The target is PTS sugar transporter subunit IIA from Enterobacterales, possibly a single domain of it: MPRTEAAASPVPLMAPSLVLLDEAIPDKYEAIKRLTDNLALHQRAVSGPEAERAIWQREACFSTALGFSVAVPHCKSDAILQNSLSVLRLAAPLPWGDGVDVQLVMMLTLNTQGQTEHMRIFSALARRLMHPAFREQLMHAPTPEALVAFLGAELGG

The starting design is a 67-residue minibinder: QKITFKELIEMAREIIAKLSPEKKIEAKMKLFYFPTTNGDGDDDDGDDADRARRRLLAPLQALARQR

Computed backbone of the complex, before any changes:
């Protein structure tokens, strides 16, 4: 007798399971793969490869290196099951394109029915990333839980 | 007369390359929010799409002219 006890429920955009701290990653390809595999592991994407393909489709338009050692890879795709903001803090900077090295990767992945509000939050986040104190808090957050709490306080008000 | 998506991206890259770091961020945010359909834009570049692309370029060019 089949059961669908795992009914779809609202899930938060951010969660500690989507935050990866101080990882040693050799290049941009492996950083994106790590993040998209992590989405699939936590049932936020249909599969790692499909989410990865969506990110690279967007990256091919132009690099998402924002400046100040931050990259913001993003996509809107049917491969995304739950809208998610993922964070990868790298143990050492790595090249992201256009001669820019990054150490903080903030990946925003939206389902194709994604809300315009999430893109507004992403834009607000990008503007706050221009401030050194904000970036310093992200780089020094001691745990995924602390980082999510900080982001929630800064973006929620 | 019409601007393809590929042409828009190349023009935007040239403008952005000349901007100060703060203006690059502002310009990149405008492009990030622009609805890009990498696979969809190749087949149907209707007048509405061309107009939207041109409306994106003007603010980028204005950012490049500010000092």
């Amino acid at each position: 007798m089949p059961r669908t006890e795992a009914a779809a429920s609202p899930v938060p955009l951010m969660a500690p399971s989507l935050v990866l701290l101080d990882e040693a990653i050799p290049d941009k390809y492996e950083a994106i793969k790590r993040l998209t595999d992590n989405l699939a592991l936590h049932q936020r994407a249909v599969s790692g490869p499909e989410a990865e393909r969506a990110i690279w489709q967007r990256e091919a338009c132009f690099s998402t290196a924002l400046g100040f050692s931050v990259a913001v890879p993003h996509c809107k795709s049917d491969a995304i099951l739950q809208n998610s903001l993922s964070v990868l803090r790298l143990a050492a900077p790595l090249p992201w394109g256009d001669g820019v090295d990054v150490q903080l990767v903030m990946m925003l992945t939206l389902n194709t029915q994604g809300q315009t509000e999430h893109m507004r939050i992403f834009s607000a986040l990008a503007r706050r990333l221009m401030h050194p104190a904000f970036r310093e808090q992200l780089m020094h957050a001691p745990t995924p839980e602390a980082l999510v709490a900080f982001l929630g306080a800064e973006l929620g008000g | 007369q019409k601007i393809t998506f590929k042409e828009l991206i190349e023009m935007a890259r040239e403008i952005i390359a000349k901007l100060s770091p703060e203006k690059k961020i502002e310009a990149k945010m405008k492009l990030f929010y622009f609805p890009t359909t990498n696979g969809d834009g190749d087949d149907d570049d209707g007048d509405d799409a061309d107009r939207a692309r041109r409306r994106l370029l003007a603010p980028l060019q204005a950012l490049a002219r500010q000092r």

The site on the target includes a loop from Phe62 to Phe68, with helical Arg58 and Cys61 just before it. It also takes in strand residues His74 to Lys76 and a helical surface bearing Gln115, His118, Met119, Phe122 and Leu125.

All structures and changes in binding described here are computed, and none has been checked by measurement. Each variant is built on the best design so far, the incumbent, and compared with it. The starting design has no reliably predicted position on the target.

## Leucine at 36

What does Thr36Leu do in the binder's second helix? It is strongly favored by the calculation and becomes the incumbent. The binder now has a defined pose, with Leu36 against the target's His74, Cys75 and Lys76 and its backbone hydrogen-bonded to Lys76. Leucine is larger and more hydrophobic than threonine and better suited to a helix, so it plausibly gives the binder an anchor on this strand.

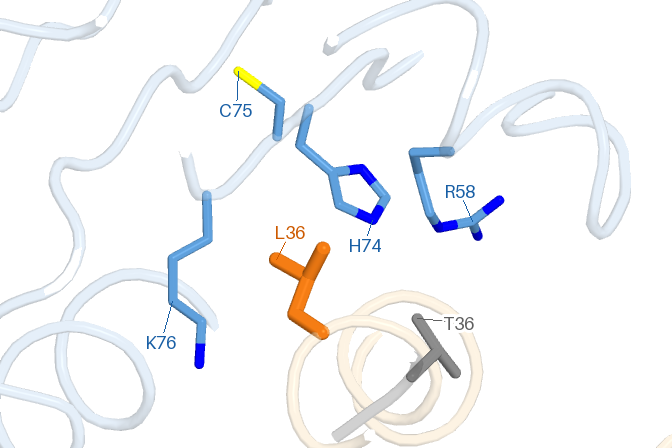
Thr36Leu near the target's His74, Cys75 and Lys76, with the old side chain gray, the new one orange and target residues blue. Each close-up shows one of several predicted models, with close polar atoms joined by dashes; a bond that most other predictions lack is treated as absent in the text.

## Aspartate at 17

Does Ala17Asp, in the first helix, matter? The calculation is about neutral, and the incumbent stays. Neither residue keeps a contact with the target, which probably explains why the added charge makes so little difference.

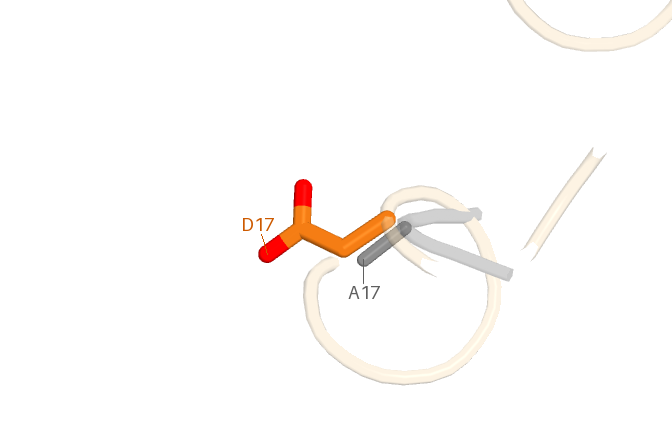
Ala17Asp, with no target residue close enough to draw.

## Glutamate at 37

How does Thr37Glu fare? It is disfavored by the calculation and dropped. Thr37 has no lasting contact, and glutamate only grazes the target's Gln115. Meanwhile the binder's Met29 loses the target's Val72 and Leu125, so the edit seems to give up hydrophobic contact for little return.

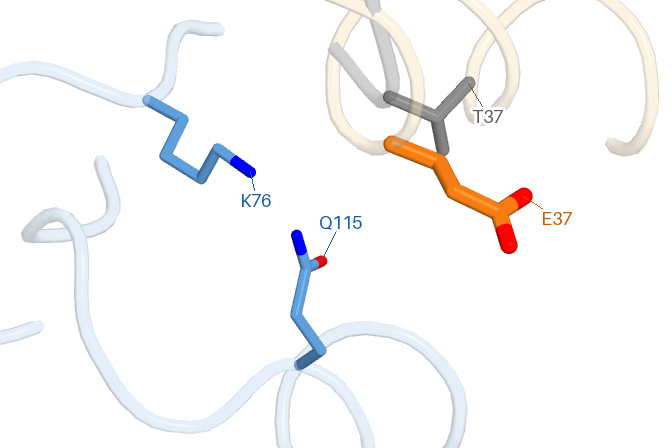
Thr37Glu with the target's Lys76 and Gln115.

## Positions 34 and 37

What if Phe34His accompanies Thr37Glu? The calculation strongly disfavors the pair, and the incumbent stands. The binder can no longer be placed with confidence. Adding histidine appears to deepen the loss seen with glutamate alone, but neither original residue holds the target, so the contacts do not say why.

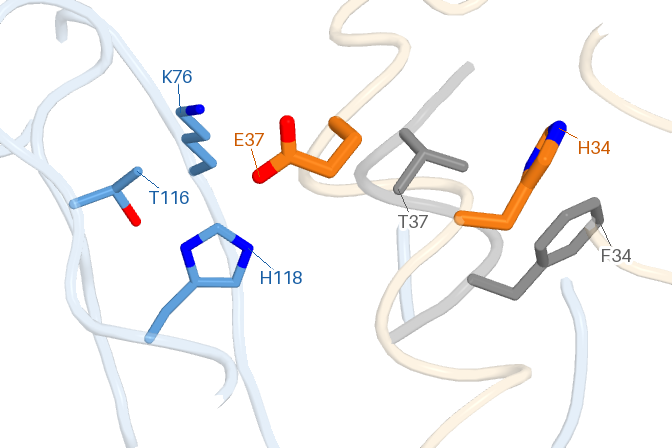
Thr37Glu and Phe34His with the target's Lys76, Thr116 and His118.

## Positions 34 and 35

And Phe34His with Pro35Leu? This variant is favored by the calculation, and both edits are carried forward. Position 34 stays off the target. Pro35 touches the target's Arg58, Cys61 and Phe62, whereas Leu35 keeps only Arg58.

Nearby contacts rearrange. The binder's Arg13 gains a hydrogen bond to the target's Cys61 backbone, and Ile16 and Lys28 reach the target's Phe62. Binder Ile9 loosens from Phe62, Lys28 loses its bond to the target's Leu66 backbone, and Met29 leaves Val72. Removing a proline may let the second helix settle better, though neither edit is tested alone.

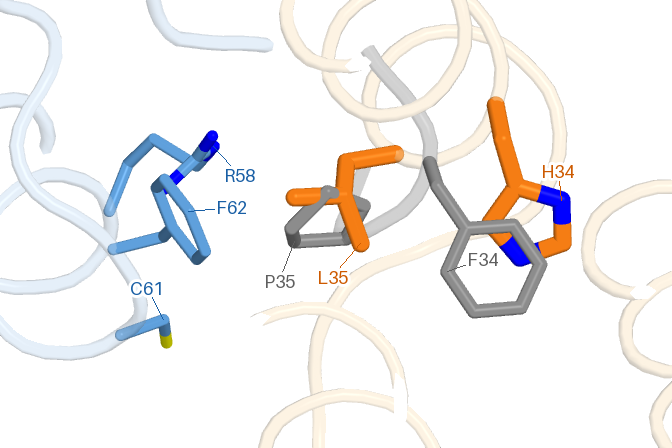
Pro35Leu and Phe34His with the target's Arg58, Cys61 and Phe62.

## Positions 33, 36, 37 and 40

What comes of Tyr33Ala, Leu36Ala, Thr37Glu and Asp40Asn together? They are heavily disfavored and discarded. In the incumbent, Leu36 touches the target's His74, Cys75, Met119 and Phe122, while Ala36 retains only Met119. Ala33 gives up tyrosine's contact with Met119 and just brushes Phe122 and Ser123. Position 37 remains against Met119, and Asn40 rests on Arg58.

The binder's Lys28 and Met29 also lose the target's Leu66 and Phe122, respectively. Shrinking two large side chains probably leaves the interface underfilled, although the four effects cannot be separated.

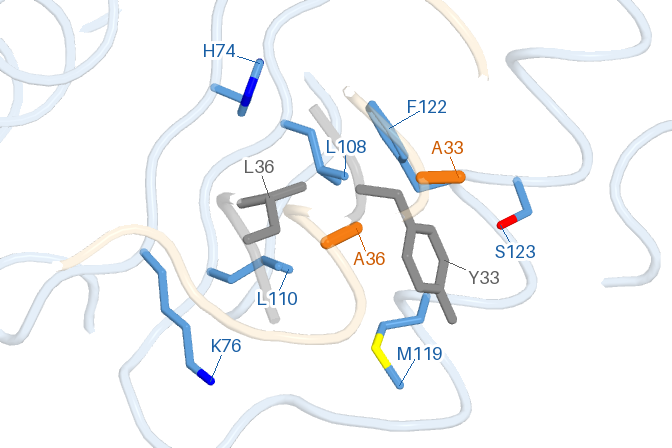
Leu36Ala and Tyr33Ala with target residues including His74, Met119 and Phe122.

## Positions 5 and 32

How do Phe5Leu and Phe32Arg compare with the incumbent? The calculation disfavors them by a wide margin, and neither is kept. No dependable pose remains. The incumbent's Phe5 touches the target's Cys61, while Phe32 sits among Phe62, Thr64, Val72, His74 and Phe122. A charge in that largely nonpolar pocket is the likelier problem, but Leu5 may contribute.

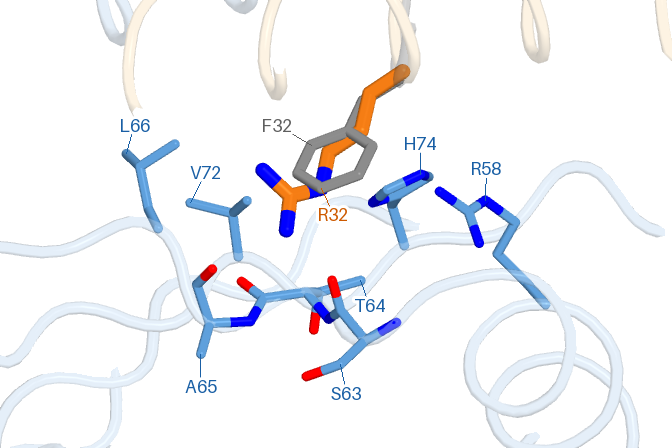
Phe32Arg laid onto the earlier design's pose, near the target's Thr64, Val72 and His74.

## Valine at 9

What about Ile9Val, which removes one carbon? It is disfavored, so isoleucine stays. Ile9 only skims the target's Cys61 and Phe62. Valine sits against Phe62, but the binder's Phe5 comes off Cys61, suggesting that this position affects how the first helix lies.

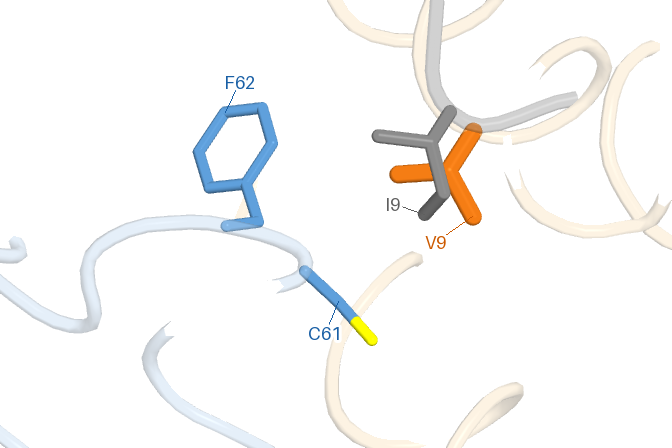
Ile9Val beside the target's Cys61 and Phe62.

## Positions 13, 33, 36 and 40

Where do Arg13Phe, Tyr33Asp, Leu36His and Asp40Thr lead? To a variant that is strongly disfavored and set aside. Its placement on the target is uncertain. Phenylalanine cannot supply arginine's side-chain hydrogen bond to the target's Cys61, and two positions that cover the target's Met119 turn polar. Either change could matter more than replacing the lightly engaged Asp40.

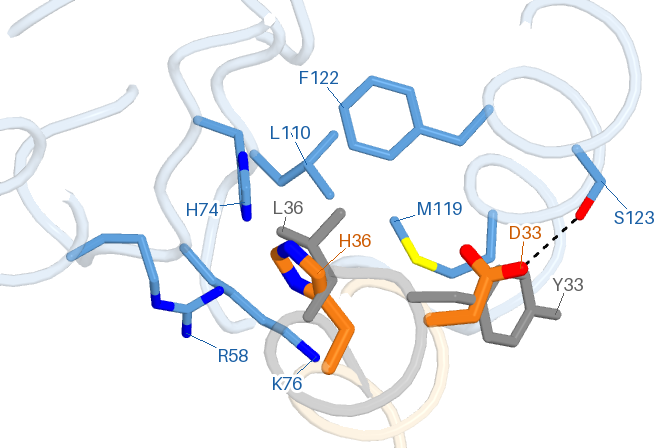
Leu36His and Tyr33Asp with target residues including His74, Met119 and Phe122.

## Positions 28, 33, 35 and 36

What happens with Lys28Phe, Tyr33Val, Leu35Asp and Leu36Val? The calculation strongly disfavors the set, leaving the incumbent in place. The pose shifts. Phe28 keeps the target's Phe62 and Leu66 and adds Thr64, but lacks lysine's hydrogen bond to the Ala65 backbone. Val33 and Asp35 retain Met119 and Arg58, respectively. Val36 keeps Met119 but trades His74, Cys75 and Phe122 for Lys76 and Leu110.

The binder's Pro21, Ile25 and Phe32 each find a new contact, yet Phe32 leaves the target's Phe62 and Thr64, and Met29 leaves Leu66. The gains apparently do not repay this retreat from the loop.

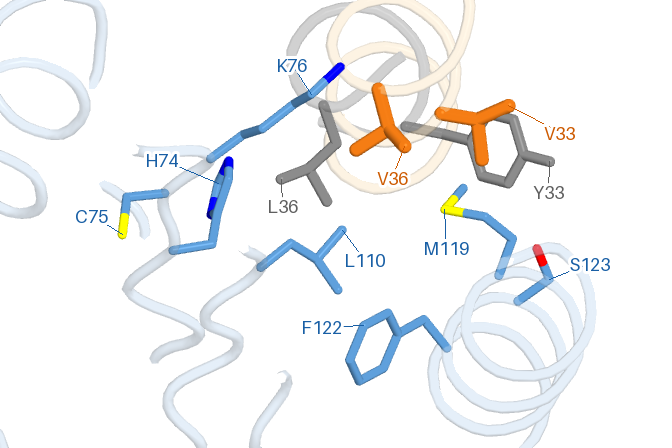
Leu36Val and Tyr33Val with target residues including Lys76, Leu110 and Met119.

## Positions 5, 28, 35 and 36

How is a variant with Phe5Leu, Lys28Ile, Leu35Phe and Leu36Tyr judged? It is sharply disfavored and goes no further. Again the binder moves. Leu5 loses the target's Cys61, Ile28 loses Leu66 and the Ala65 bond, and Phe35 stays on Arg58. Tyr36 leaves His74, Cys75 and Phe122, reaching Lys76, Leu110 and Thr116 and hydrogen-bonding to the Gly114 backbone.

Despite other new contacts, the binder's Ile25, Met29 and Phe32 lose the target's Phe68, Leu66 and Phe62, respectively. Both shifted poses thus give up part of the same loop, which may explain their similar outcomes.

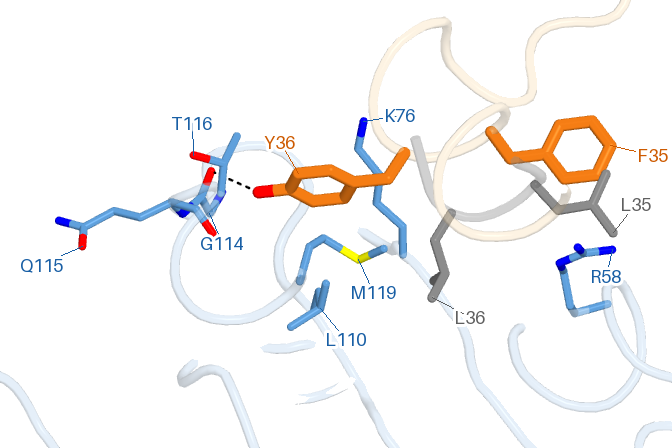
Leu36Tyr and Leu35Phe with target residues including Arg58, Lys76 and Gly114.

## Positions 9, 12, 28 and 36

What is the effect of Ile9Asp, Ala12Leu, Lys28Leu and Leu36Ile? Strongly disfavored by the calculation, they are all dropped. The model finds no convincing pose. The edits put charge and bulk at two positions that skim the target's Phe62, remove the amine at 28, and change the branching of the anchor at 36. The cause could lie with any of them.

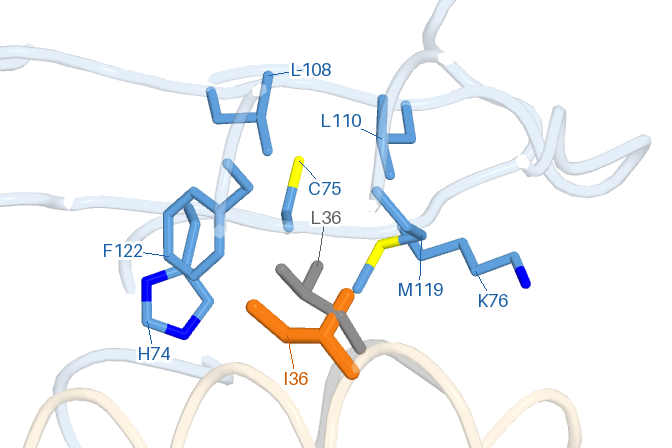
Leu36Ile laid onto the earlier design's pose, near the target's His74, Cys75, Met119 and Phe122.

## Positions 16, 28, 32 and 40

And Ile16Thr, Lys28Leu, Phe32Lys and Asp40Phe? The calculation heavily disfavors this combination, so the incumbent holds. The pose becomes unreliable. Three of the replaced residues, Ile16, Lys28 and Phe32, lie against the target's Phe62. Disturbing that cluster while bringing a charge into the pocket at 32 is a plausible cause.

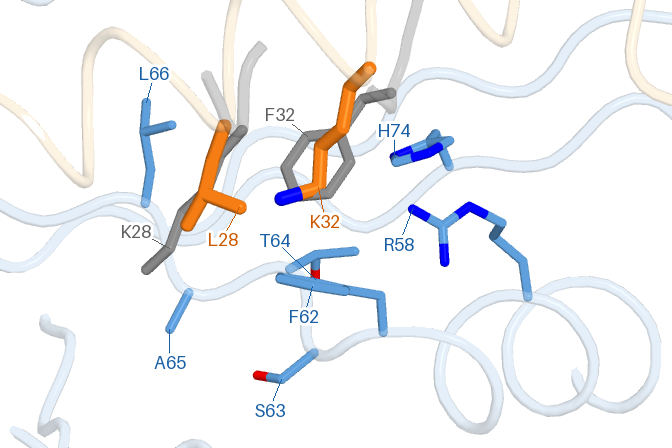
Phe32Lys and Lys28Leu laid onto the earlier design's pose, near the target's Phe62, Ala65 and Leu66.

## Positions 13, 32, 33 and 36

How do Arg13Tyr, Phe32Gln, Tyr33Leu and Leu36Asp perform? They are strongly disfavored, and none is retained. The binder has no settled position. Phe32 and Leu36 both meet the target's His74 and Phe122, and polar replacements would be costly to bury there. The changes beside the target's Cys61 and Met119, at 13 and 33, may add to the loss.

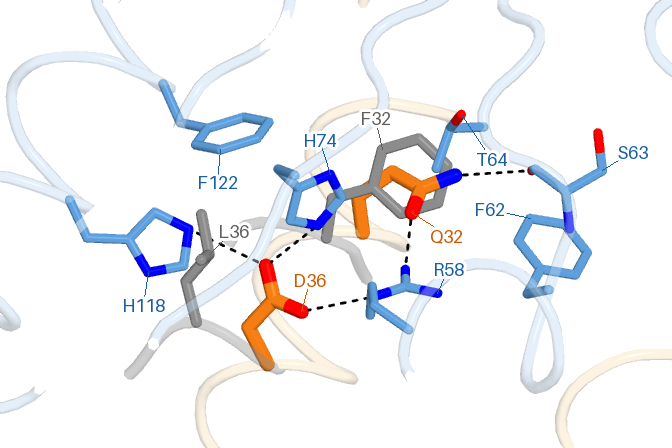
Phe32Gln and Leu36Asp with target residues including Phe62, His74 and Phe122.

## Tryptophan at 33

What does Tyr33Trp change? It is neither clearly favored nor disfavored, and tyrosine stays. Both rings lie against the target's Met119. Methionine pairs well with aromatic faces, and the larger ring seems to fit without adding anything useful.

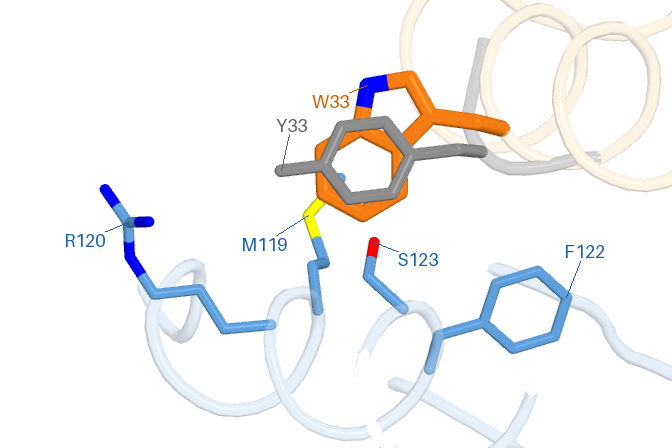
Tyr33Trp with the target's Met119, Arg120, Phe122 and Ser123.

## Phenylalanine at 9

How does Ile9Phe turn out? The calculation disfavors it, and Ile9 remains. The ring makes fuller contact with the target's Cys61 and Phe62, and the binder's Leu36 regains its backbone bond to the target's Lys76. But the binder's Phe5 loses Cys61, just as it does with valine. Isoleucine may be the size that lets this neighbor stay in place.

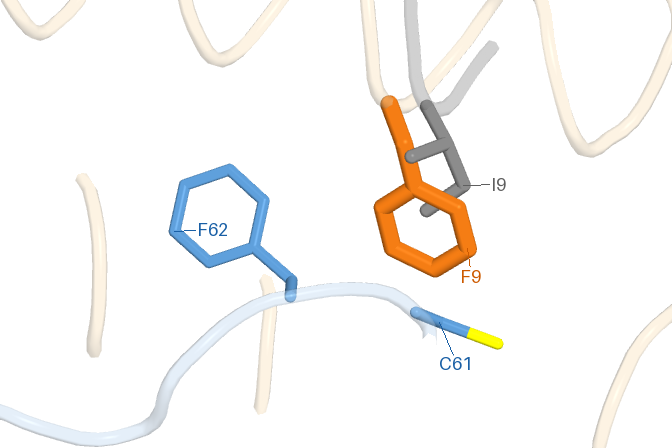
Ile9Phe beside the target's Cys61 and Phe62.

## Positions 30, 32, 37 and 59

What follows from Lys30Leu, Phe32Tyr, Thr37Glu and Pro59Ala? The variant is favored by the calculation and becomes the incumbent with all four edits. Positions 30 and 59 stay clear of the target. Tyr32 keeps most of phenylalanine's neighbors, exchanges the target's Val72 for Ser63 and Leu66, and hydrogen-bonds to the Ser63 backbone. Where Thr37 touches Met119, Glu37 forms a salt bridge with the target's Lys76 and hydrogen bonds with Gln115 and His118.

The binder's Pro21, Ile25 and Met29 gain the target's Phe68, Leu129 and Leu125, respectively. Binder Arg13 loses its Cys61 bond, Ile16 leaves Phe62, and Leu36 leaves His74. The new polar bonds could explain the gain, but no edit is isolated here. Since Thr37Glu alone is disfavored in an earlier background, its value probably depends on its surroundings.

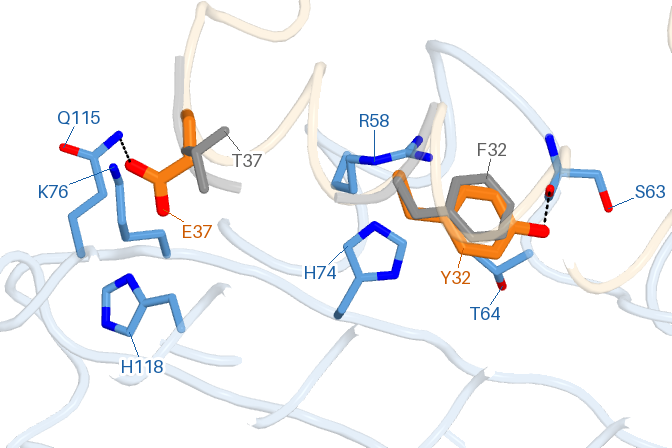
Phe32Tyr and Thr37Glu with target residues including Ser63, Lys76, Gln115 and His118.

## Positions 8 and 56

Do Leu8Ala and Leu56Ile make a difference? The calculation rates them about level with the incumbent, which is kept. Neither position engages the target before or after, and the binder's Met29 picks up the target's Val72 without clear benefit.

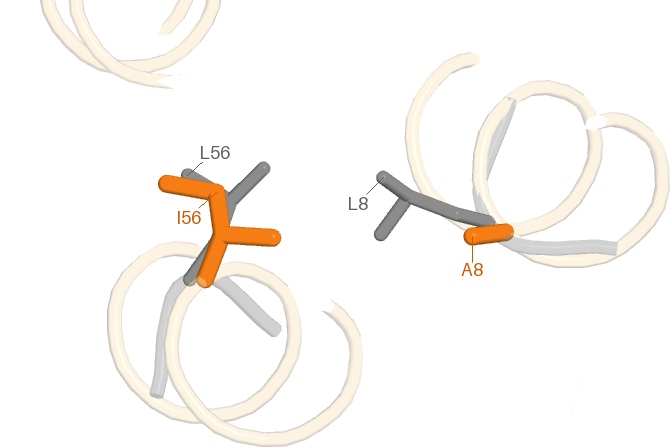
Leu8Ala and Leu56Ile, with no target residue near enough to show.

## What the target wants

The best design carries Lys30Leu, Phe32Tyr, Phe34His, Pro35Leu, Thr36Leu, Thr37Glu and Pro59Ala: QKITFKELIEMAREIIAKLSPEKKIEAKMLLYYHLLENGDGDDDDGDDADRARRRLLAALQALARQR

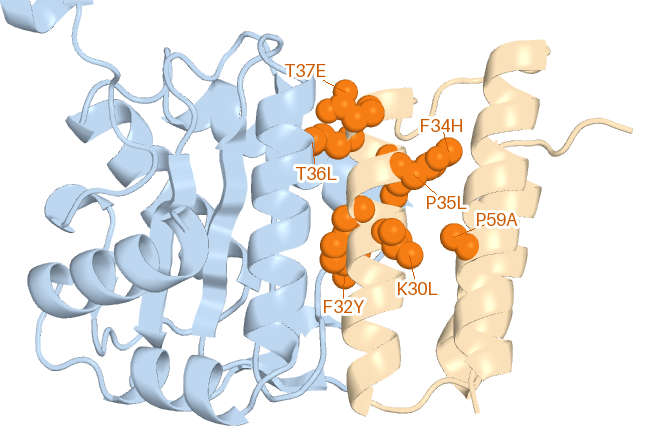
The final complex, with the target pale blue, the binder pale orange and side chains that differ from the start as orange spheres.

This design is strongly favored over the start, and its interface is predicted with confidence. The binder's second helix carries most of it. The predictions favor leucine at 36, against the target's Cys75, Lys76 and Phe122, and this is the only gain traced to a single edit. They also favor an aromatic ring at 32, between the target's Phe62, His74 and Phe122, where tyrosine can bond to the Ser63 backbone. At 33, tyrosine and tryptophan serve about equally beside the target's Met119.

Around this core, hydrophobic Ile25 and Met29 bridge the target's loop and helix, and Lys28 lies along the loop while bonding to the target's Ala65 backbone. At the edges, Leu35 meets the target's Arg58, and Glu37 appears useful only where it can pair with the target's Lys76, Gln115 and His118. In the first helix, the predictions favor isoleucine at 9, with Phe5 resting on the target's Cys61.

The things to avoid are a ring or a shorter side chain at 9 and shifts that pull the binder off the target's Phe62 to Phe68 loop. Charged or small polar residues at 32, 33 and 36 also look unfavorable, though that evidence comes mostly from variants with several edits.